# Mutating an antibody against a phage baseplate upper protein

An arginine on one strand of the target meets three light-chain residues at once, through a salt bridge, a hydrogen bond and packing. The target is a phage baseplate upper protein from Burkholderiales, possibly a single domain of it, and the binder is an antibody Fv. All structures and binding effects here are model predictions, and experiments might disagree.

Target: MAAIKIYRGDTWQRAWIIKDGAGNPVDLTGAAARLHVRDADGVKVMEASTADGRLTLQSAAGRIDLVMPASATAVAPASYRFDIEVTYPSGVRITYEQATLLVMEDMSRD

Starting design: VH: EVQLVESGGGLVQPGGSLRLSCAASGFSLRKYNISWVRQAPGKGLEWVASIMAILNIGDYADSVKGRFTISADTSKNTAYLQMNSLRAEDTAVYYCAREDDKTYYFDLWGQGTLVTVSS VL: DIQMTQSPSSLSASVGDRVTITCRASQDISGWLAWYQQKPGKAPKLLIYSASKLQSGVPSRFSGSGSGTDFTLTISSLQPEDFATYYCQQNLAEPYTFGQGTKVEIK

Predicted starting complex, target first:
Amino acid sequence: MAAIKIYRGDTWQRAWIIKDGAGNPVDLTGAAARLHVRDADGVKVMEASTADGRLTLQSAAGRIDLVMPASATAVAPASYRFDIEVTYPSGVRITYEQATLLVMEDMSRD
Amino acid sequence: EVQLVESGGGLVQPGGSLRLSCAASGFSLRKYNISWVRQAPGKGLEWVASIMAILNIGDYADSVKGRFTISADTSKNTAYLQMNSLRAEDTAVYYCAREDDKTYYFDLWGQGTLVTVSS
Amino acid sequence: DIQMTQSPSSLSASVGDRVTITCRASQDISGWLAWYQQKPGKAPKLLIYSASKLQSGVPSRFSGSGSGTDFTLTISSLQPEDFATYYCQQNLAEPYTFGQGTKVEIK
């Protein structure tokens, strides 16, 4: 299970390449994606999507790019869970990434 | 001073196992991610696995998933790579590297330990 | 996966020469690229991070440029201690991939 560490209030940038069972990049043409970050109680504290522009698809490469703005990462320092869900034009919906996000306090930020 | 030191390499037969250690000194492993990067003789660099030491949560390259396990013991300031079901293509110098906690690039490397998988 | 292709695979140059090494990513990696130096029998050493930022303790004769898919490492005046193999690496998406290396030999 992957884990990612960020500092509170920093822009969070990352990309994921989505692969099928044979290890080939999945074609994301026409798909929508969303990323939700939840605390231990299941409360959503951050989100990103293709609709809000925080997620962008490189569809032929099977790639999902994230830019989570600094204002959205200004949450309490803690260990969070996140997932990435893709909805295809067919209506099929799949969760591809489930991981831990550790948000740290940035003691030297200012 | 600030350093990483790998150990545990050696000669092993195909199908065998080895456990590599990566001892950190001069800084706390708790603050950093540690990766294993390998280099086959005369070849380039290949990322193998990473661990967030404070949570003991690892991730792996596809070529080693299911065979290798990365772990950390922050009380000993040491990361480990358990390598099982070894193959000839796993022959390499294995480096551990520290991922900078702000930039995520490998800013500190050990000197490496050689693993040779040969019958 | 994101493949990183370096050019040239090797070169020879004289002390004082300007040396340029290129790295091409198979996909847009924005500025998520590092350059490493590796001397024979030694571990890699970080030179440049985020495409263009000089790592602490690295001589100012090293510089990096580029964004997107095309990146360049430049050594403005080659020194005898710069004999090494240079690797680029993308750090945008797992697996973190390296270029195949560029060996710089000093004449």
């Amino acid at each position: 299970m992957a884990a990612i560490k960020i500092y509170r209030g920093d822009t969070w940038q990352r990309a994921w390449i989505i692969k099928d069972g044979a290890g080939n990049p999945v074609d994301l043409t026409g798909a929508a994606a969303r990323l939700h970050v939840r605390d231990a109680d299941g409360v959503k504290v951050m989100e990103a999507s293709t609709a809000d522009g925080r997620l962008t698809l490189q569809s032929a490469a099977g790639r999902i790019d994230l830019v989570m703005p600094a204002s959205a990462t200004a949450v309490a320092p803690a260990s969070y869970r996140f997932d990435i869900e893709v909805t295809y034009p067919s209506g099929v919906r799949i969760t591809y990434e489930q991981a831990t996000l550790l948000v740290m306090e940035d003691m030297s930020r200012d | 001073e600030v350093q990483l030191v790998e150990s545990g390499g050696g000669l092993v037969q195909p199908g065998g196992s080895l456990r590599l250690s990566c001892a950190a000194s001069g800084f706390s492993l708790r603050k950093y991610n540690i990766s294993w990067v390998r280099q086959a003789p005369g070849k380039g660099l290949e990322w193998v696995a990473s661990i967030m030491a404070i949570l003991n949560i690892g991730d792996y390259a596809d070529s080693v998933k299911g065979r290798f396990t990365i772990s950390a013991d922050t009380s000993k300031n040491t990361a480990y790579l358990q390598m099982n079901s070894l193959r000839a293509e796993d022959t390499a110098v294995y480096y551990c590297a520290r991922e900078d906690d702000k930039t995520y690039y490998f800013d500190l490397w050990g000197q490496g330990t050689l693993v040779t998988v040969s019958s | 996966d994101i493949q990183m292709t370096q050019s040239p695979s090797s070169l020879s140059a004289s002390v004082g020469d300007r040396v340029t090494i290129t790295c091409r990513a198979s996909q847009d990696i924005s500025g998520w690229l590092a350059w490493y130096q590796q001397k024979p029998g030694k571990a890699p050493k970080l030179l440049i991070y985020s495409a263009s930022k000089l790592q602490s303790g690295v001589p100012s004769r090293f510089s990096g440029s580029g964004s997107g898919t095309d990146f360049t490492l430049t050594i403005s005046s080659l020194q005898p201690e710069d004999f090494a193999t240079y690797y680029c690496q993308q750090n945008l998406a797992e697996p973190y991939t390296f270029g195949q290396g560029t060996k710089v030999e000093i004449k």

Binder residues are marked VH or VL and numbered sequentially along each chain; unmarked residues are the target's. Each variant is built on and compared with the reference, the best design so far.

## VH K31→F

Q: In CDR-H1, the backbone of VH K31 hydrogen-bonds to K5. True or false: phenylalanine here would boost predicted affinity.

A: False; predicted affinity falls sharply, and the model cannot place the antibody with confidence. A backbone bond could survive a side-chain swap, so the contacts leave this unexplained.

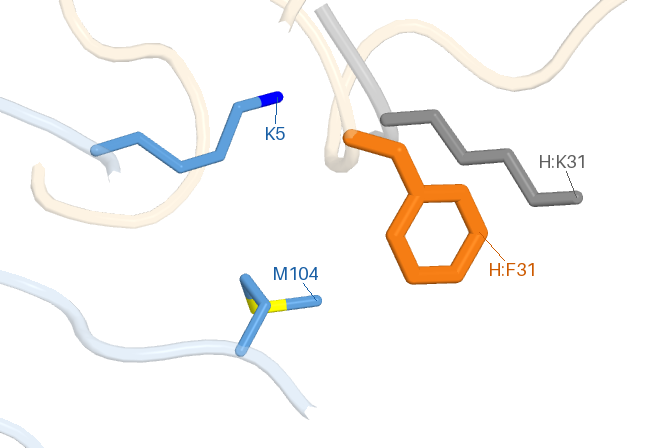
VH K31→F laid onto the reference pose near K5 and M104, with the old side chain gray, the new one orange and target residues blue. In every panel, a dashed line is a polar contact in that particular model; the description keeps to bonds found in a majority of the models.

## VH Y104→M and VL A93→V

Q: VH Y104 (CDR-H3) hydrogen-bonds to the backbone of K5, and VL A93 (CDR-L3) rests against A15. Is the target predicted to be held less tightly after both mutations?

A: No, about equally tightly, so the reference stays. Valine reaches I17 as well as A15, but methionine makes no lasting contact, and VL L92 loses its backbone bond with A15. Gains and losses may cancel.

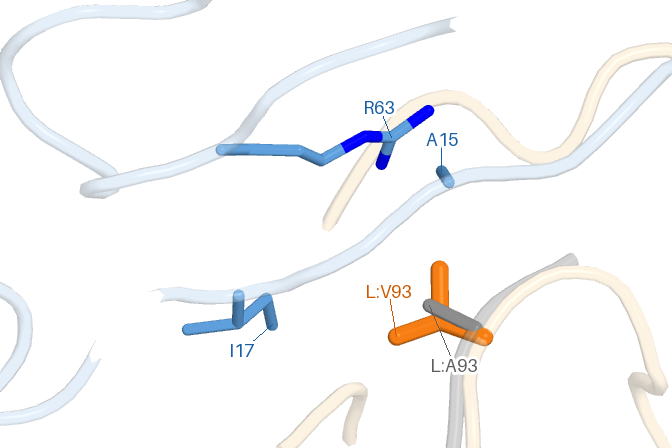
VL A93→V with A15, I17 and R63.

## VH Y105→V and VL E94→Q

Q: VH Y105 (CDR-H3) has no stable contact, while VL E94 (CDR-L3) forms a salt bridge with R14. Is this pair expected to strengthen, weaken or preserve binding?

A: Strengthen, by this estimate, and it becomes the reference. Valine also stays off the target and glutamine only grazes R14, but VL W32 gains a hydrogen bond to Q13. The salt bridge appears dispensable, though neither mutation can claim the gain alone.

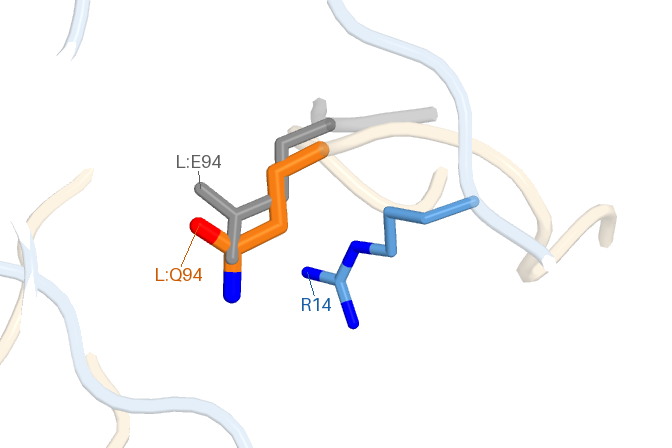
VL E94→Q beside R14.

## VH Y32→V and VH I54→E

Q: VH Y32 (CDR-H1) brushes K5, and VH I54 (CDR-H2) brushes L102. True or false: these mutations would raise predicted affinity.

A: False; it goes down. The antibody docks differently, with glutamate against I94 and valine making no stable contact. A charge may be unwelcome beside the hydrophobic L102.

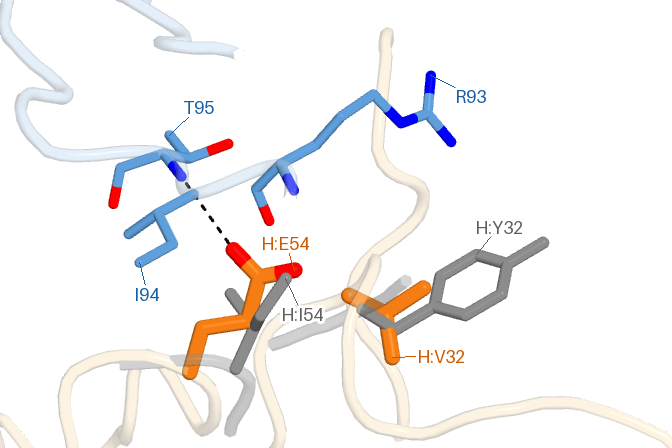
VH I54→E and VH Y32→V with R93, I94 and T95, the reference laid onto the variant's pose.

## VH Y32→N and VL L92→N

Q: VH Y32 lightly touches K5. VL L92 (CDR-L3) packs against R14 and A15 and shares a backbone hydrogen bond with A15. Will two asparagines loosen the modelled grip?

A: Yes, greatly. In a new pose, VL N92 hydrogen-bonds to S79 and T100, and VH N32 finds no steady partner. Losing leucine's nonpolar packing plausibly contributes.

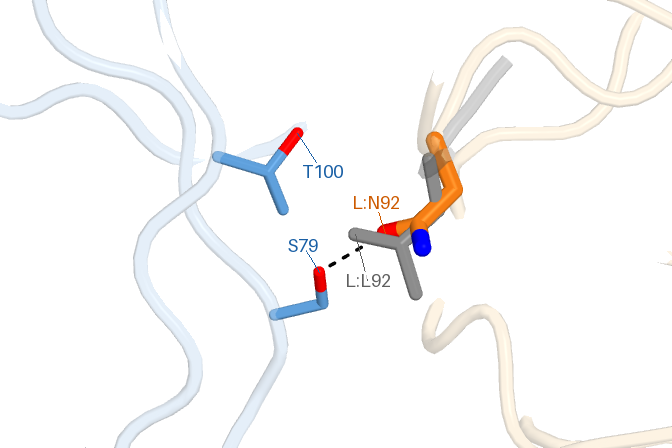
VL L92→N with S79 and T100, the reference laid onto the variant's pose.

## VH L55→W and VL D28→E

Q: VH L55 (CDR-H2) skims S79 and T100, and the backbone of VL D28 (CDR-L1) hydrogen-bonds to R63. What is your best estimate for binding with both enlarged?

A: Much weaker, by the model's estimate. The antibody relocates, tryptophan lies against I94 and Y96, and the R63 bond goes. The large ring may not fit the original site.

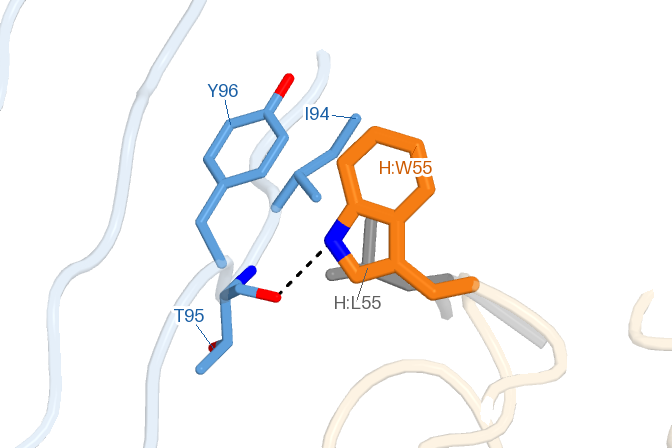
VH L55→W with I94, T95 and Y96, the reference laid onto the variant's pose.

## VL W32→N

Q: VL W32 (CDR-L1) both packs against Q13 and hydrogen-bonds to it. True or false: asparagine would improve predicted affinity.

A: False; it drops. Asparagine hardly reaches Q13. Though it can donate a hydrogen bond, it probably lacks the length and broad face that let tryptophan do both jobs.

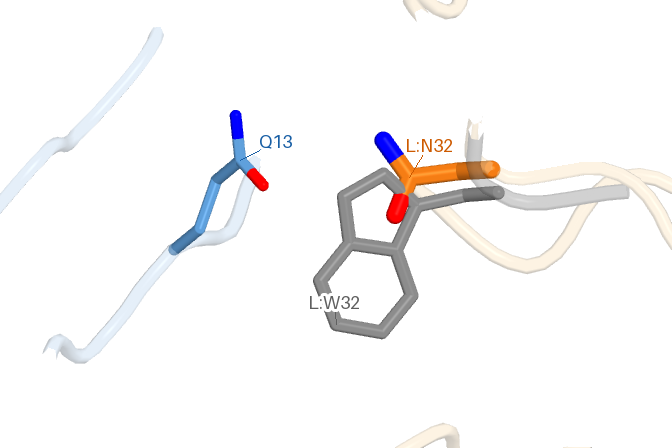
VL W32→N beside Q13.

## VH K31→F on the current reference

Q: VH K31 still bonds to K5 through its backbone. With VH V105 and VL Q94 present, is phenylalanine predicted to loosen binding?

A: Yes, it is. The antibody takes another pose, where the ring just brushes R93. This position may prefer a flexible, polar side chain.

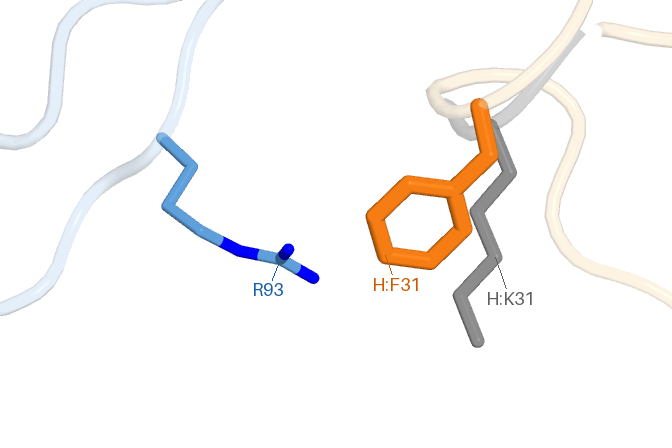
VH K31→F near R93, the reference laid onto the variant's pose.

## VH D101→E

Q: VH D101 (CDR-H3) hydrogen-bonds to Y7 and packs against it. Should one extra methylene strengthen, weaken or preserve modelled binding?

A: Weaken, by this estimate. Glutamate holds no steady contact, the pose shifts, and VL W32 loses its bond to Q13. The charge is unchanged, so length probably matters.

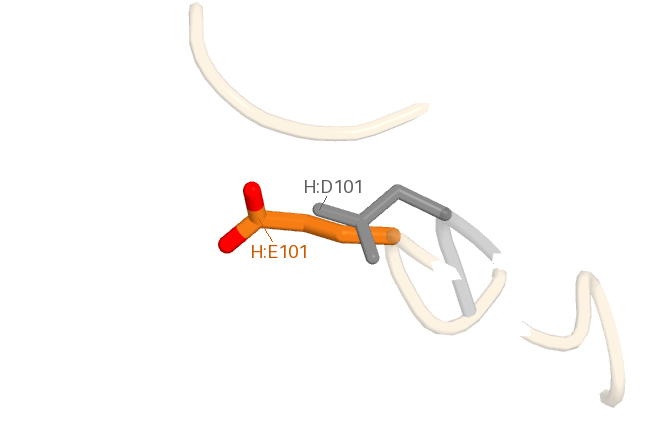
VH D101→E, the reference laid onto the variant's pose, with no target residue close enough to draw.

## VH I57→R and VL Q94→F

Q: VH I57 (CDR-H2) sits against A3 and T100, and VL Q94 grazes R14. True or false: this pair would boost computed affinity.

A: False; it declines. Arginine forms a salt bridge with E97, but in a different pose, and phenylalanine has no lasting contact. The small residues A3 and T100 likely suit a compact hydrophobic partner better.

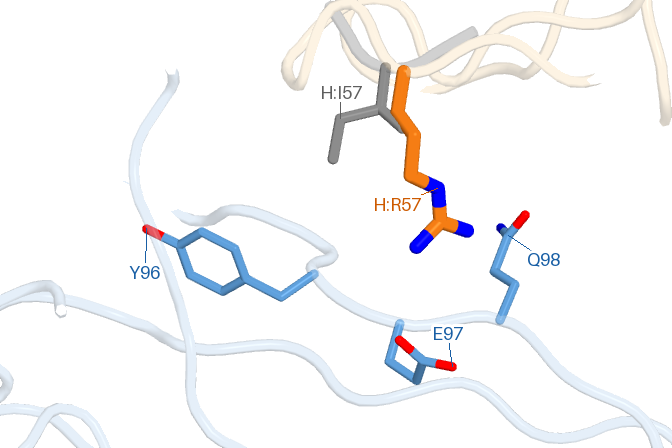
VH I57→R with Y96, E97 and Q98, the reference laid onto the variant's pose.

## VH D101→Y and VL D28→W

Q: VH D101 engages Y7, and the VL D28 backbone bonds to R63. Is the target expected to be bound less tightly with aromatics replacing both?

A: Yes, less tightly. The pose changes, leaving tyrosine without a stable partner and tryptophan skimming S79. As with glutamate, a larger residue at VH 101 may spoil the fit to Y7.

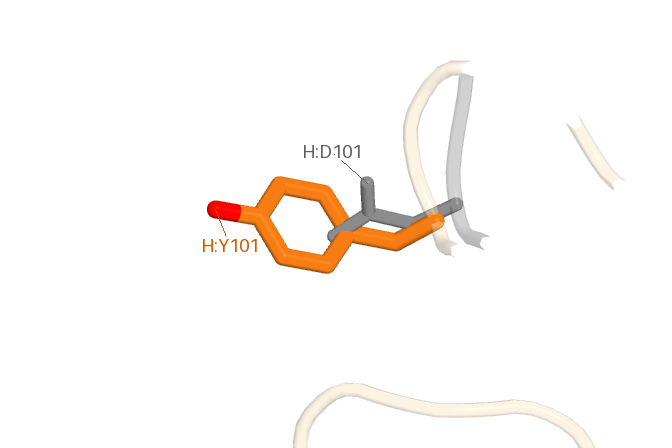
VH D101→Y, the reference laid onto the variant's pose, with no target residue close enough to draw.

## VH N33→R and VH D59→G

Q: VH N33 (CDR-H1) brushes K5, and VH D59 (CDR-H2) packs against A2. Would you estimate stronger, weaker or unchanged binding?

A: Far weaker, in the prediction. In a different pose, arginine packs and hydrogen-bonds with Q98 but sits near the like-charged R81, and glycine loses A2. Repulsion from K5 may disfavor the original placement.

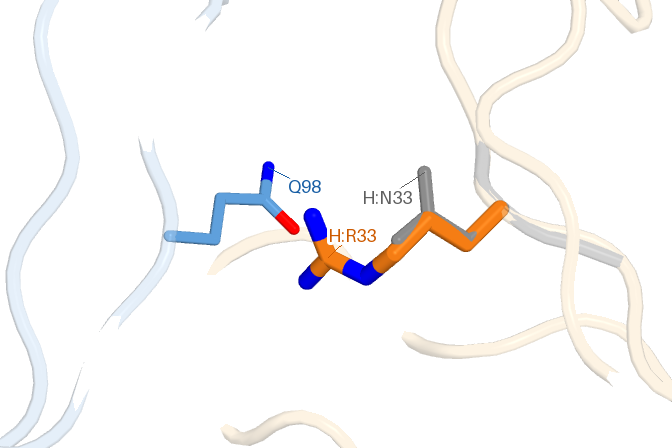
VH N33→R beside Q98, the reference laid onto the variant's pose.

## VH K31→W and VH N33→Y

Q: Both positions face K5, VH K31 through its backbone bond and VH N33 with a light touch. True or false: two aromatics would lift predicted affinity.

A: False; it falls steeply, and no trustworthy pose emerges. The rings may crowd CDR-H1 against the target's strand.

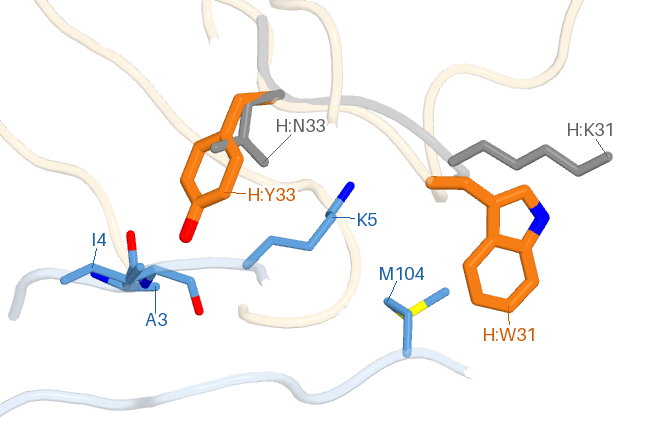
VH K31→W and VH N33→Y laid onto the reference pose near A3, I4, K5 and M104.

## VL D28→I and VL L92→Y

Q: VL D28 bonds to R63 through its backbone, and VL L92 lies along R14 and A15. Will these mutations loosen predicted binding?

A: Yes, by a wide margin. Both positions keep their contacts and tyrosine adds Q13 and D65, but VL W32 loses its bond to Q13. Tyrosine may intrude there, or the negative charge near R63 may be missed.

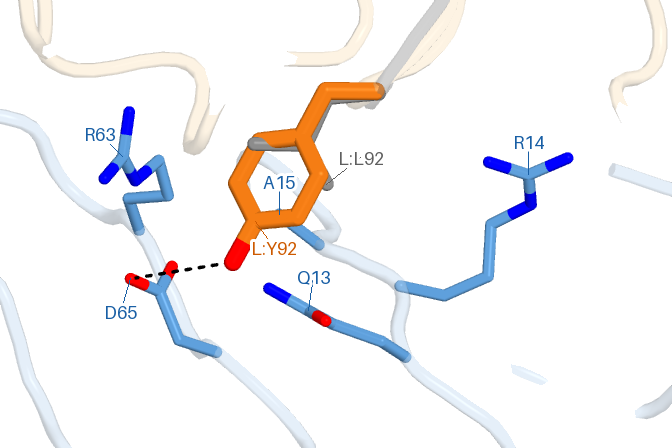
VL L92→Y with Q13, R14, A15, R63 and D65.

## VH K102→Y and VL W32→E

Q: VH K102 (CDR-H3) lies against Y7 and forms salt bridges with D10 and D106, while VL W32 holds Q13. Is binding expected to strengthen, weaken or hold?

A: Weaken greatly, by this estimate. The pose shifts; tyrosine keeps the Y7 packing but cannot form salt bridges, and glutamate scarcely meets Q13. Both losses probably count.

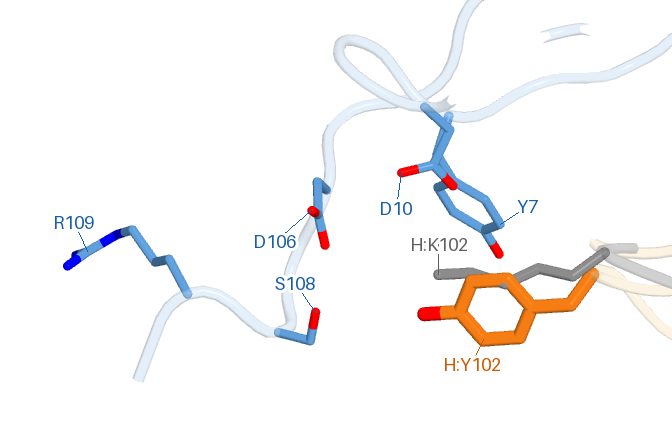
VH K102→Y with Y7, D10, D106, S108 and R109.

## VH Y32→V and VL N91→T

Q: VH Y32 brushes K5, and VL N91 (CDR-L3) has no stable contact. True or false: this pair would boost predicted affinity.

A: True, it rises, and this becomes the reference. Valine still brushes K5, threonine grazes R14, and VH D101 gains packing and a salt bridge with K5. The loops may settle more favorably, though the credit cannot be divided. Since valine is tolerated here, VH I54→E looks the likelier cause of the earlier loss.

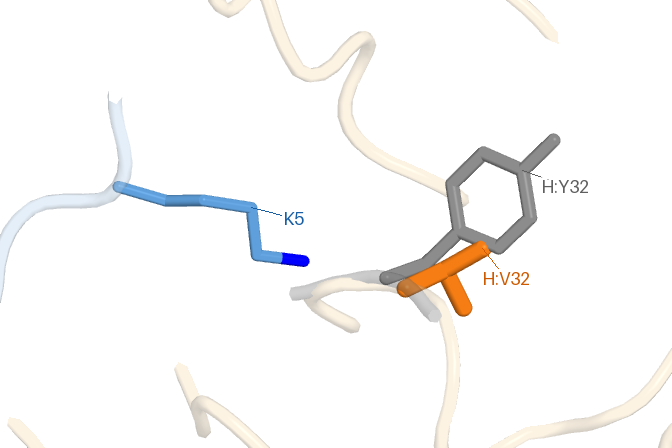
VH Y32→V beside K5.

## VL A93→V

Q: VL A93 rests against A15. Is the target predicted to be held less tightly with valine introduced alone?

A: No, more tightly, and the mutation is kept. Valine again spans A15 and I17, and this hydrophobic packing apparently outweighs VL L92's lost backbone bond with A15. VH Y104→M may have masked the benefit earlier, although the reference has changed since.

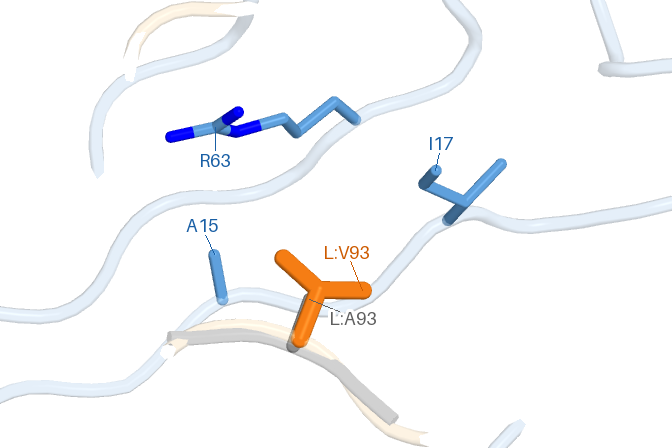
VL A93→V with A15, I17 and R63.

## VH K31→F and VH N56→R

Q: VH K31 keeps its backbone bond to K5, and VH N56 (CDR-H2) has no steady contact. What is your best estimate for binding after both mutations?

A: Much weaker, the model estimates. The antibody docks differently, and neither new residue holds the target. Phenylalanine's earlier results make it a suspect, but arginine may contribute.

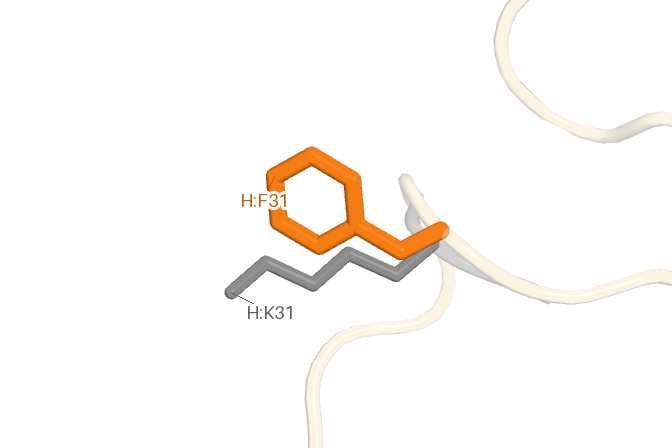
VH K31→F, the reference laid onto the variant's pose, with no target residue close enough to draw.

## The resulting design

The best design carries VH Y32→V, VH Y105→V, VL N91→T, VL A93→V and VL E94→Q. It is predicted to bind far better than the start, with a confidently modelled interface.

Final design: VH: EVQLVESGGGLVQPGGSLRLSCAASGFSLRKVNISWVRQAPGKGLEWVASIMAILNIGDYADSVKGRFTISADTSKNTAYLQMNSLRAEDTAVYYCAREDDKTYVFDLWGQGTLVTVSS VL: DIQMTQSPSSLSASVGDRVTITCRASQDISGWLAWYQQKPGKAPKLLIYSASKLQSGVPSRFSGSGSGTDFTLTISSLQPEDFATYYCQQTLVQPYTFGQGTKVEIK

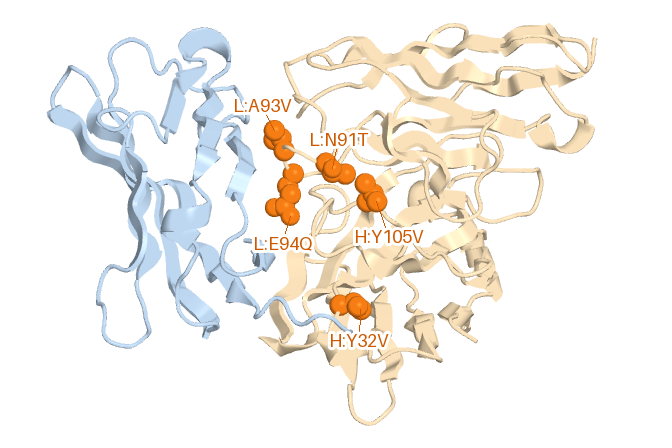
The final complex, with the target pale blue, the binder pale orange and the side chains that differ from the start as orange spheres.

## What this target wants

Around K5 and Y7, the predictions favor a short acid at VH 101, lysine at VH 102 reaching D10, and lysine retained at VH 31. VH Y104 bonds to the backbone of K5, while the nonpolar VH M52, VH L55 and VH I57 cover the patch formed by A3, I4, S79, T100 and L102.

Along Q13 to I17, they favor tryptophan at VL 32, leucine at VL 92 and valine at VL 93. R14 is held by packing and by hydrogen bonds from VL Y96 and the CDR-L3 backbone, with no need for an acid at VL 94. At the edge, VL Q27 and VL D28 bond to R63, and VL D1 pairs with K19.

The predictions disfavor aromatics at VH 31, anything longer than aspartate at VH 101, and smaller polar residues at VL 32. New charges or bulk in CDR-H2 also look risky, though these only came paired with other mutations. Extra contacts are no guarantee: every variant that moves the antibody from its pose is predicted to bind more weakly.